Scientist: The target is Immunity protein 26 from Pasteurellaceae: MKKIQFKEGDLFFINDIKVGKKVFSFENKYRLGKLIYISSLFKDMIGFIPSEDTFNTIPENLNEIKFLENVIYTGNSELKNSNWKIIGYQNITNNEITLTKRRVANAIMIKDDEIRICTDDDYKKYKNQGIAGLAAVHYLLTNI

The starting minibinder is: MSIIEKIKEKAKKYGIEVVEYKKEDDLQNLTYKKGDIEFVYDTLIEEEIEASLDFFKKALGLK

Colleague: All structures and binding outcomes here are predictions from modelled interfaces, not measurements.

Scientist: The first round is D42W. The binder's Asp42, on its third strand, makes backbone hydrogen bonds with target Ile131 and Gly133. Does this improve the binder?

Colleague: It appears so in the predictions, and this becomes the incumbent. Trp42 keeps those bonds and adds packing against target Gly130, Ala132 and Leu140. Its broad ring probably covers nonpolar surface that aspartate leaves bare.

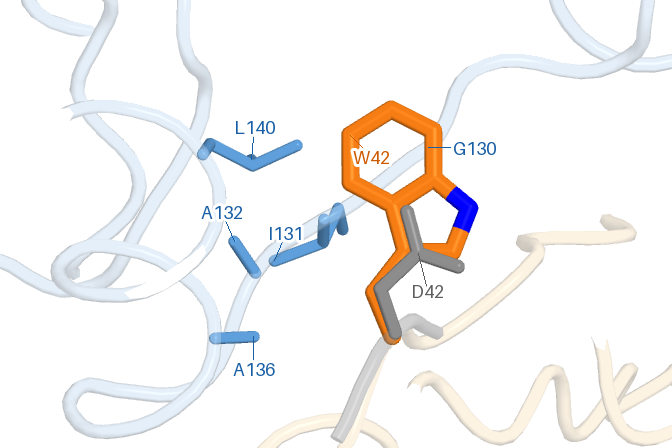
D42W beside target Gly130, Ile131, Ala132 and Leu140, with the old side chain gray, the new orange and the target blue. The close-ups each come from a single predicted structure, whose polar contacts are dashed; the text goes by what most predictions agree on, which may be fewer bonds.

Scientist: Next, W42E with F55K. Trp42 has the contacts just described, and Phe55, in the binder's second helix, rests against target Asp44, Met45, Gly75 and Ile131. How does this variant fare?

Colleague: It is predicted to fare worse. Glu42 keeps the backbone bonds but packs only against target Ala132, while Lys55 just grazes target Gly133. Both edits trade aromatic packing for charge, so either could be responsible.

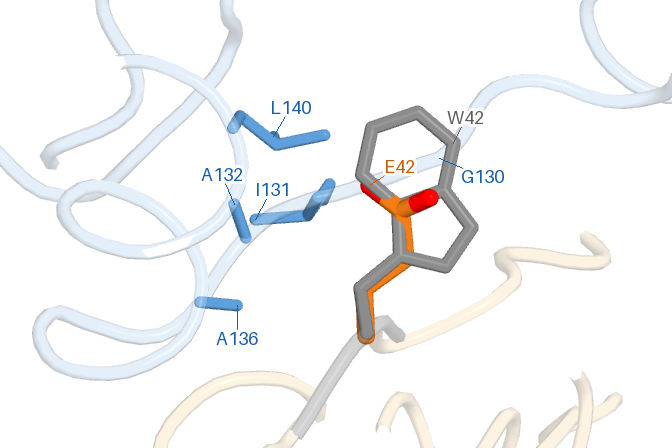
W42E with target Gly130, Ala132 and Leu140.

Scientist: Do F39L and E48N reduce binding? Phe39 contacts target Phe42, Val104, Gln129 and Ile131. Glu48 lies against target Gly133 and Ala135 and hydrogen-bonds to the backbone of Leu134 and Ala135.

Colleague: Yes, predicted binding falls. Leu39 retains target Phe42 and Ile131, but Asn48 finds no lasting contact. Glutamate probably caps the start of a target helix, accepting bonds from exposed backbone NH groups, though the pair doesn't isolate that loss.

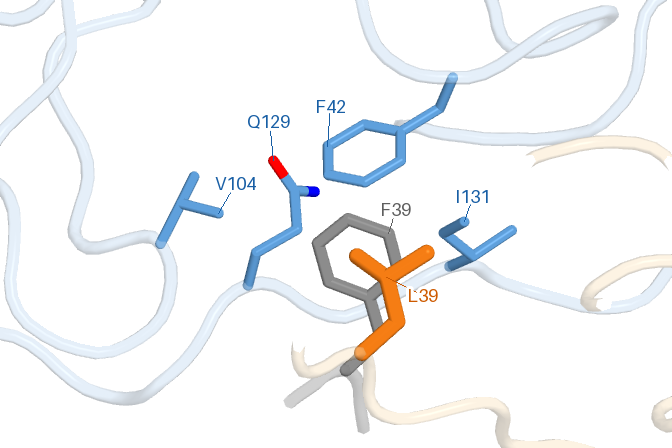
F39L with target Phe42, Val104, Gln129 and Ile131.

Scientist: The binder's Glu47 forms a salt bridge with target Lys22. Is E47W worth synthesizing for tighter binding?

Colleague: No, it is expected to bind far worse. No reliable bound arrangement emerges. Tryptophan cannot pair with lysine's charge as glutamate does, which may explain the loss.

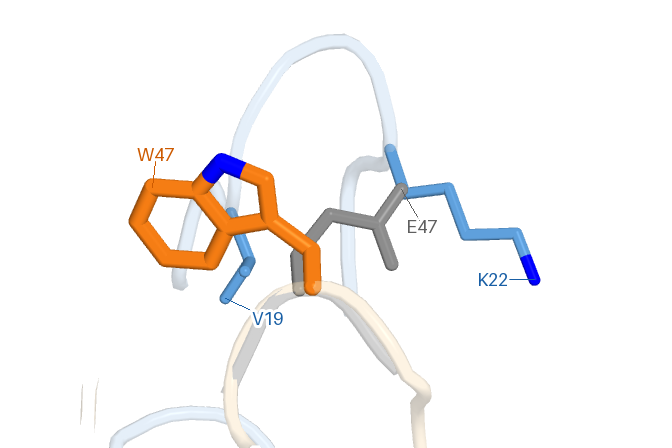
E47W with target Val19 and Lys22.

Scientist: Now E48M and A59L. Glu48 bonds to that target helix, and Ala59 touches target Phe42. Is affinity gained or lost?

Colleague: Predicted affinity drops sharply, and the binder's placement becomes uncertain. Methionine cannot reproduce glutamate's hydrogen bonds, a plausible cause, but this round alone can't separate the edits.

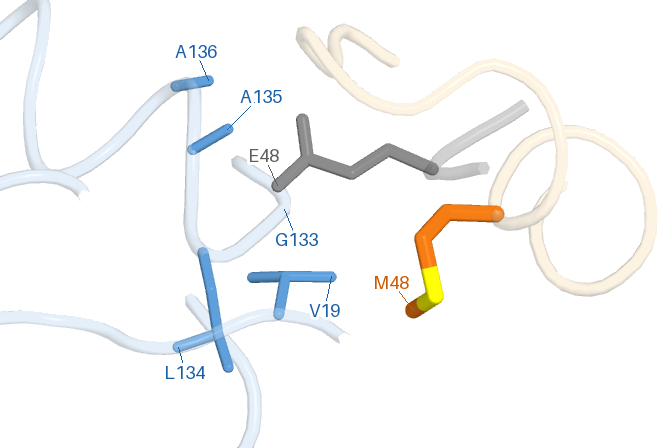
E48M with target Gly133, Leu134, Ala135 and Ala136.

Scientist: The binder's Val40 pairs its backbone with target Gln129 and Ile131. Is V40F an improvement?

Colleague: It appears not; modelled binding worsens greatly. Phe40 packs against target Gln129 and Gly130, but its backbone bond to Gln129 disappears, as does binder Glu38's bond to target Asn128. The ring may pry the paired chains apart.

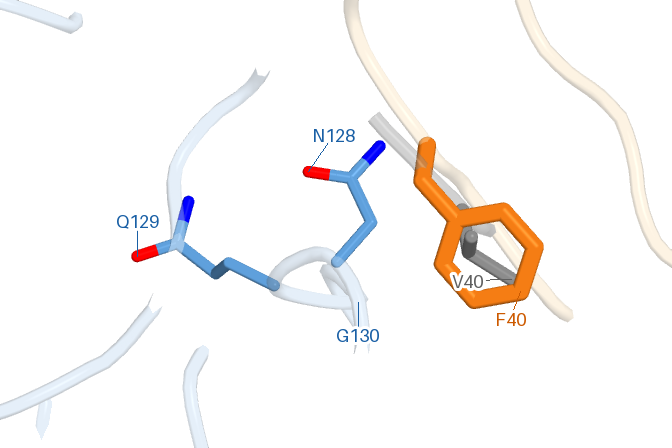
V40F with target Asn128, Gln129 and Gly130.

Scientist: How does V40Y with F55H compare with the incumbent? Val40 supplies that backbone pairing, and Phe55 sits against the target patch around Met45 and Ile131.

Colleague: It fares far worse in the predictions, with no dependable complex. Another ring at position 40 could disrupt the pairing, and histidine is smaller and more polar than phenylalanine. Both may contribute.

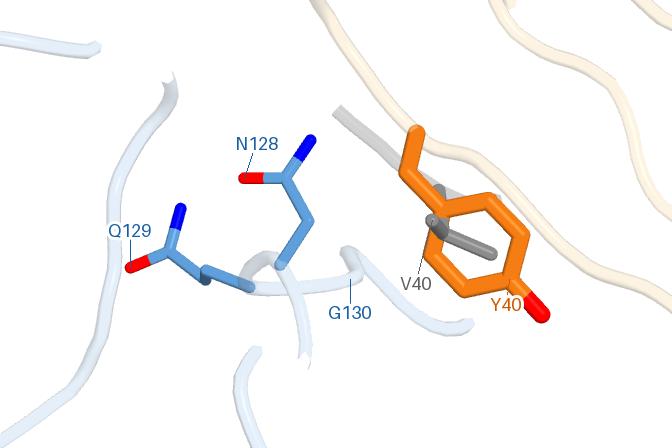
V40Y with target Asn128, Gln129 and Gly130.

Scientist: Do E48D and K58I reduce binding? Glu48 bonds to the backbone of target Leu134 and Ala135, while Lys58 only brushes target Lys43 and Asp44.

Colleague: Yes, heavily, by prediction, and no convincing binding arrangement remains. Aspartate keeps the charge but may be too short to reach the helix. Ile58 could also be at fault.

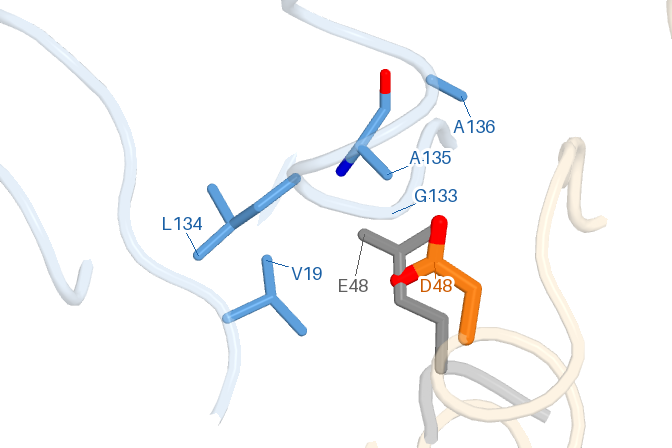
E48D with target Gly133, Leu134, Ala135 and Ala136.

Scientist: The binder's Tyr41 leans on target Ile131. Would Y41R be worth making?

Colleague: No, it is predicted to bind far worse. Arg41 only skims target Ile131, Ala132 and Gly133, and binder Phe39 loses target Val104 and Gln129. A flexible, charged side chain probably supports this nonpolar region poorly.

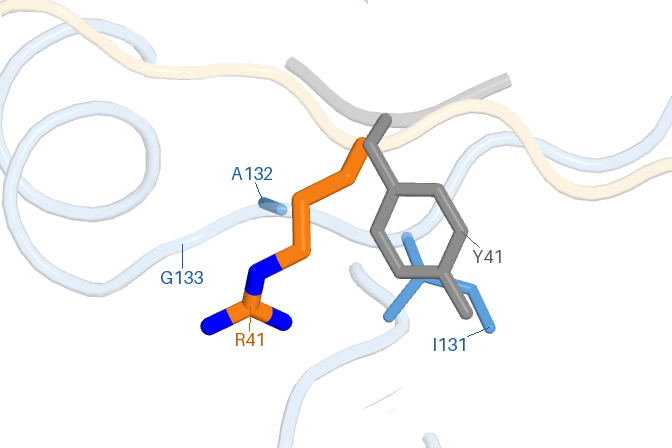
Y41R with target Ile131, Ala132 and Gly133.

Scientist: Take I37M with E47R. Ile37 touches target Phe42, and Glu47 pairs with target Lys22. Does affinity rise or fall?

Colleague: Computed affinity falls steeply, leaving no trustworthy structure of the complex. Arginine would put a positive charge near target Lys22, so repulsion is plausible, although Met37's share is unknown.

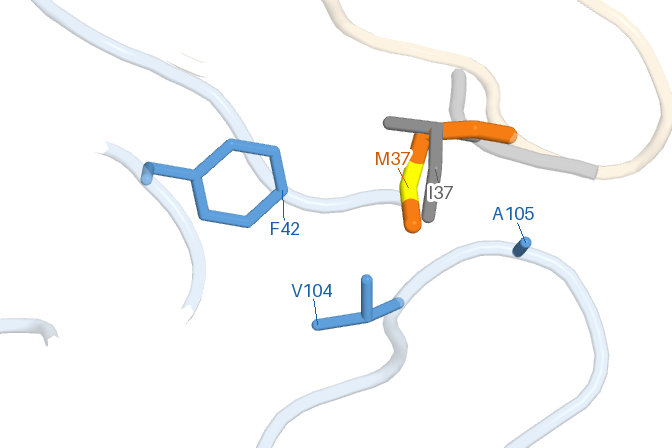
I37M with target Phe42, Val104 and Ala105.

Scientist: Is the binder improved by F39L with K58H? Phe39 contacts target Phe42, Val104, Gln129 and Ile131, and Lys58 hardly reaches target Lys43 and Asp44.

Colleague: It appears so; predicted binding improves, and both edits join the incumbent. Leu39 packs only against target Phe42, but His58 settles against target Lys43 and Asp44 and hydrogen-bonds to Asp44. Binder Glu48 also gains a bond to target Ala136's backbone. Histidine's new contacts may drive the gain, but neither edit appears alone.

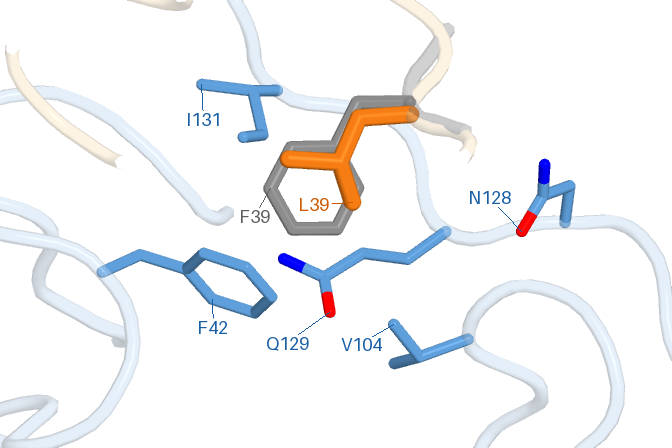
F39L with target Phe42, Val104, Gln129 and Ile131.

Scientist: How does E47N with F55M fare? Glu47 holds the salt bridge to target Lys22, and Phe55 covers target Asp44, Met45, Gly75 and Ile131.

Colleague: Far worse, the predictions say. Asn47 barely reaches target Lys22 and Ala135, Met55 merely brushes target Gly133, and binder Trp42 loses target Ala132 and Leu140. Giving up both a charge pair and a ring probably loosens the wider interface.

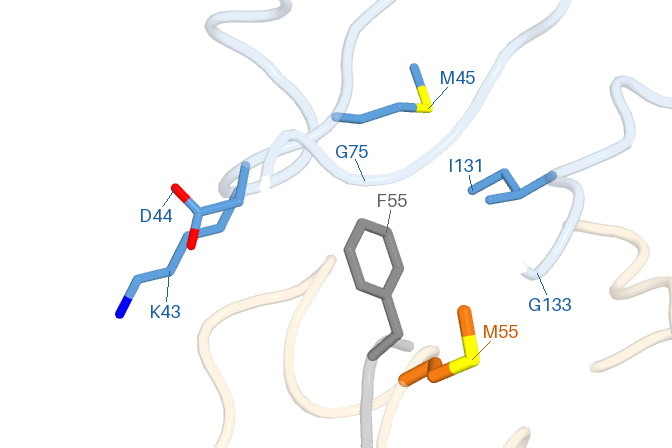
F55M with target Asp44, Met45, Gly75 and Ile131.

Scientist: The binder's Leu39 rests on target Phe42. Does L39Y reduce binding?

Colleague: Yes, the predicted loss is large. Tyr39 touches target Phe42 and Ile131, but binder Glu48 loses its bond to target Ala136, and binder Phe55 loses target Asp44. Since phenylalanine fits in earlier designs, the hydroxyl may be the difficulty, though the contacts don't establish that.

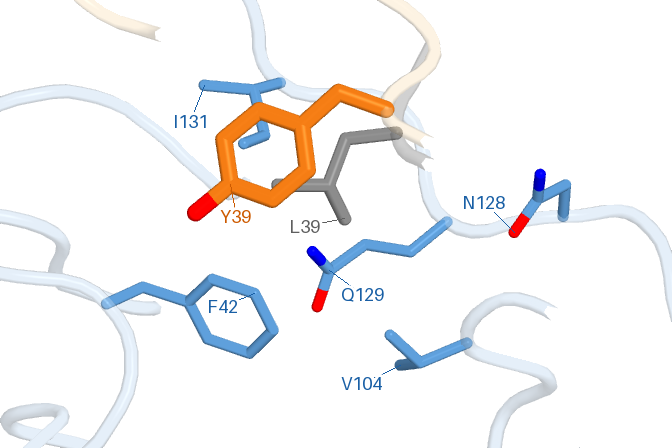
L39Y with target Phe42, Val104, Gln129 and Ile131.

Scientist: Is L27Y with D36E worth synthesizing? Leu27, on the binder's second strand, contacts target Ala136 and Tyr139. Asp36, in a loop, grazes target Ala105.

Colleague: No, expect far weaker binding. Tyr27 makes no stable contact, and neighbouring Asp26 loses target Tyr139, while Glu36 only skims target Ala105 and Asn106. Lost packing against the target helix seems the likelier cause.

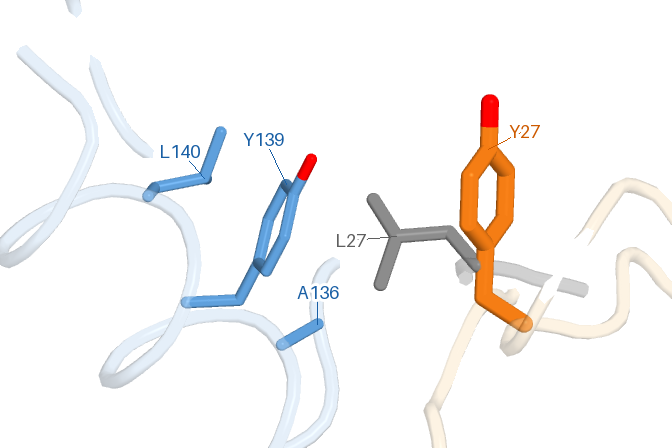
L27Y with target Ala136, Tyr139 and Leu140.

Scientist: E47Y replaces the glutamate paired with target Lys22. Does it gain or lose affinity?

Colleague: It loses predicted affinity. Tyr47 packs against target Val19, but the salt bridge is gone and binder Phe55 slips from target Asp44 and Met45. The new packing apparently cannot replace the charge pair.

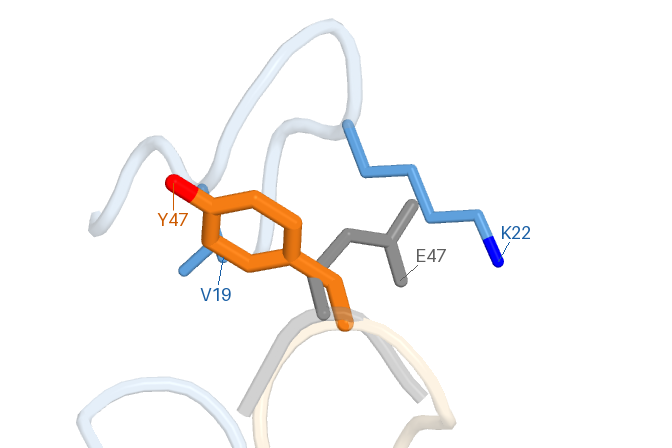
E47Y with target Val19 and Lys22.

Scientist: Do T43A and A59L improve the binder? Thr43 barely meets target Ala136. Ala59 touches target Phe42 and makes a backbone hydrogen bond with target Lys43.

Colleague: They appear to; modelled binding improves, and both enter the incumbent. Ala43 and Leu59 keep the same partners, while binder Ile37 gains packing on target Phe42. Leucine may cover that ring more fully, though credit can't be divided. Its acceptance here also points to E48M as the earlier pair's problem.

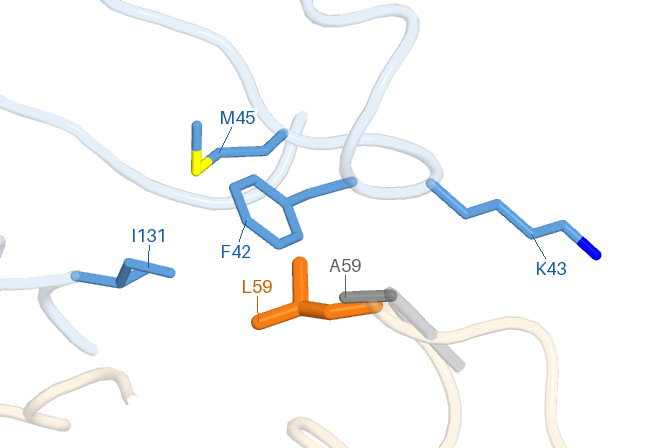
A59L with target Phe42, Lys43, Met45 and Ile131.

Scientist: How does L27T with E38K fare? Leu27 contacts target Ala136 and Tyr139. Glu38 lies against target Ala105 and Asn128, hydrogen-bonding to the latter.

Colleague: It is predicted to fare worse. Thr27 keeps only target Tyr139, and Lys38 touches target Asn128 without the bond. Reduced nonpolar packing and the missing bond could both matter.

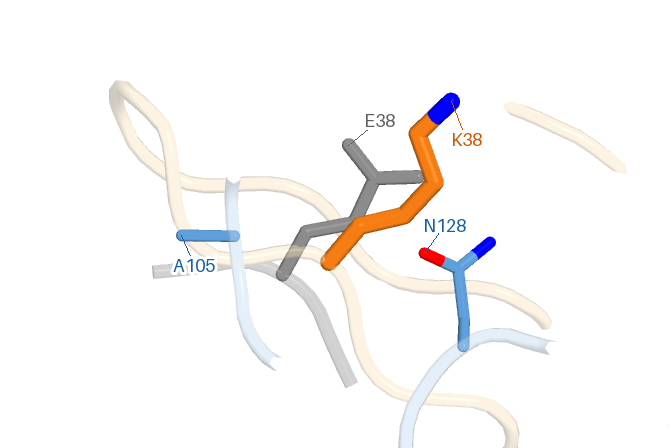
E38K with target Ala105 and Asn128.

Scientist: Does V40T reduce binding? Val40 touches target Asn128 and pairs its backbone with target Gln129 and Ile131.

Colleague: No, predicted binding holds about level, and the incumbent stays. Thr40 preserves the pairing and hydrogen-bonds to target Asn128. Threonine shares valine's compact, branched shape, suggesting that size matters more here than polarity.

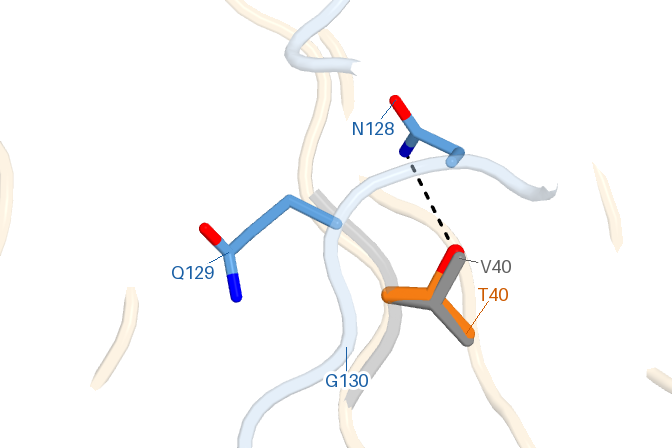
V40T with target Asn128, Gln129 and Gly130.

Scientist: The binder's Leu60 touches target Phe42. Is L60I worth making for tighter binding?

Colleague: Probably not; predicted binding looks about unchanged, so Leu60 stays. Ile60 has no persistent target contact, which suggests that this position contributes little.

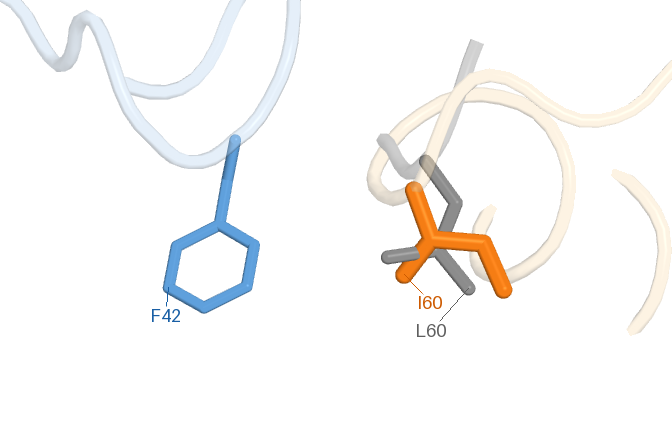
L60I with target Phe42.

Scientist: Which design is best overall?

Colleague: The incumbent carrying D42W, F39L, K58H, T43A and A59L. It has a confidently modelled interface and is predicted to bind far better than the start. Its sequence is: MSIIEKIKEKAKKYGIEVVEYKKEDDLQNLTYKKGDIELVYWALIEEEIEASLDFFKHLLGLK

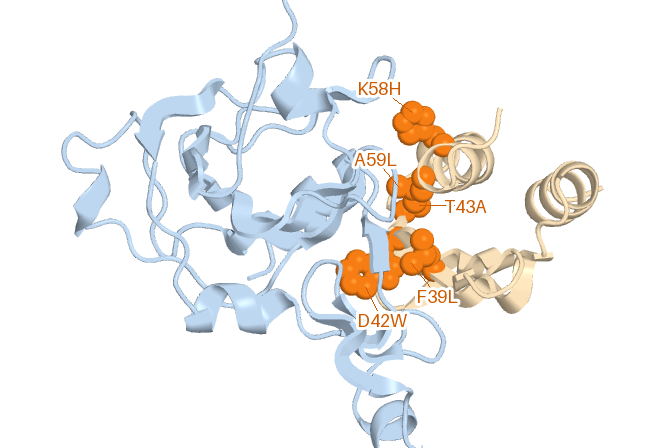
The final complex, with the target pale blue, the binder pale orange and the changed side chains as orange spheres.

Scientist: What does this target want from a binder?

Colleague: The predictions favor a binder strand paired with the backbone of target Gln129, Ile131 and Gly133. Along it, they favor compact valine or threonine at 40, tyrosine at 41, and tryptophan at 42 to reach target Ala132 and Leu140. They favor Glu47 for target Lys22, and Glu48 for the start of the target helix at Leu134 to Ala136.

Around that core, the best design places Leu39 and Leu59 on target Phe42, Phe55 on target Gly75 and Ile131, Leu27 on target Ala136 and Tyr139, Glu38 by target Asn128, and His58 by target Asp44. Those preferences are less certain because they rest on paired edits.

The predictions argue against rings at 40 or 47, tyrosine at 39 and arginine at 41, and more tentatively against replacing Glu48, Phe55 or Leu27. Extra contact tends not to pay when it costs a backbone bond or a salt bridge.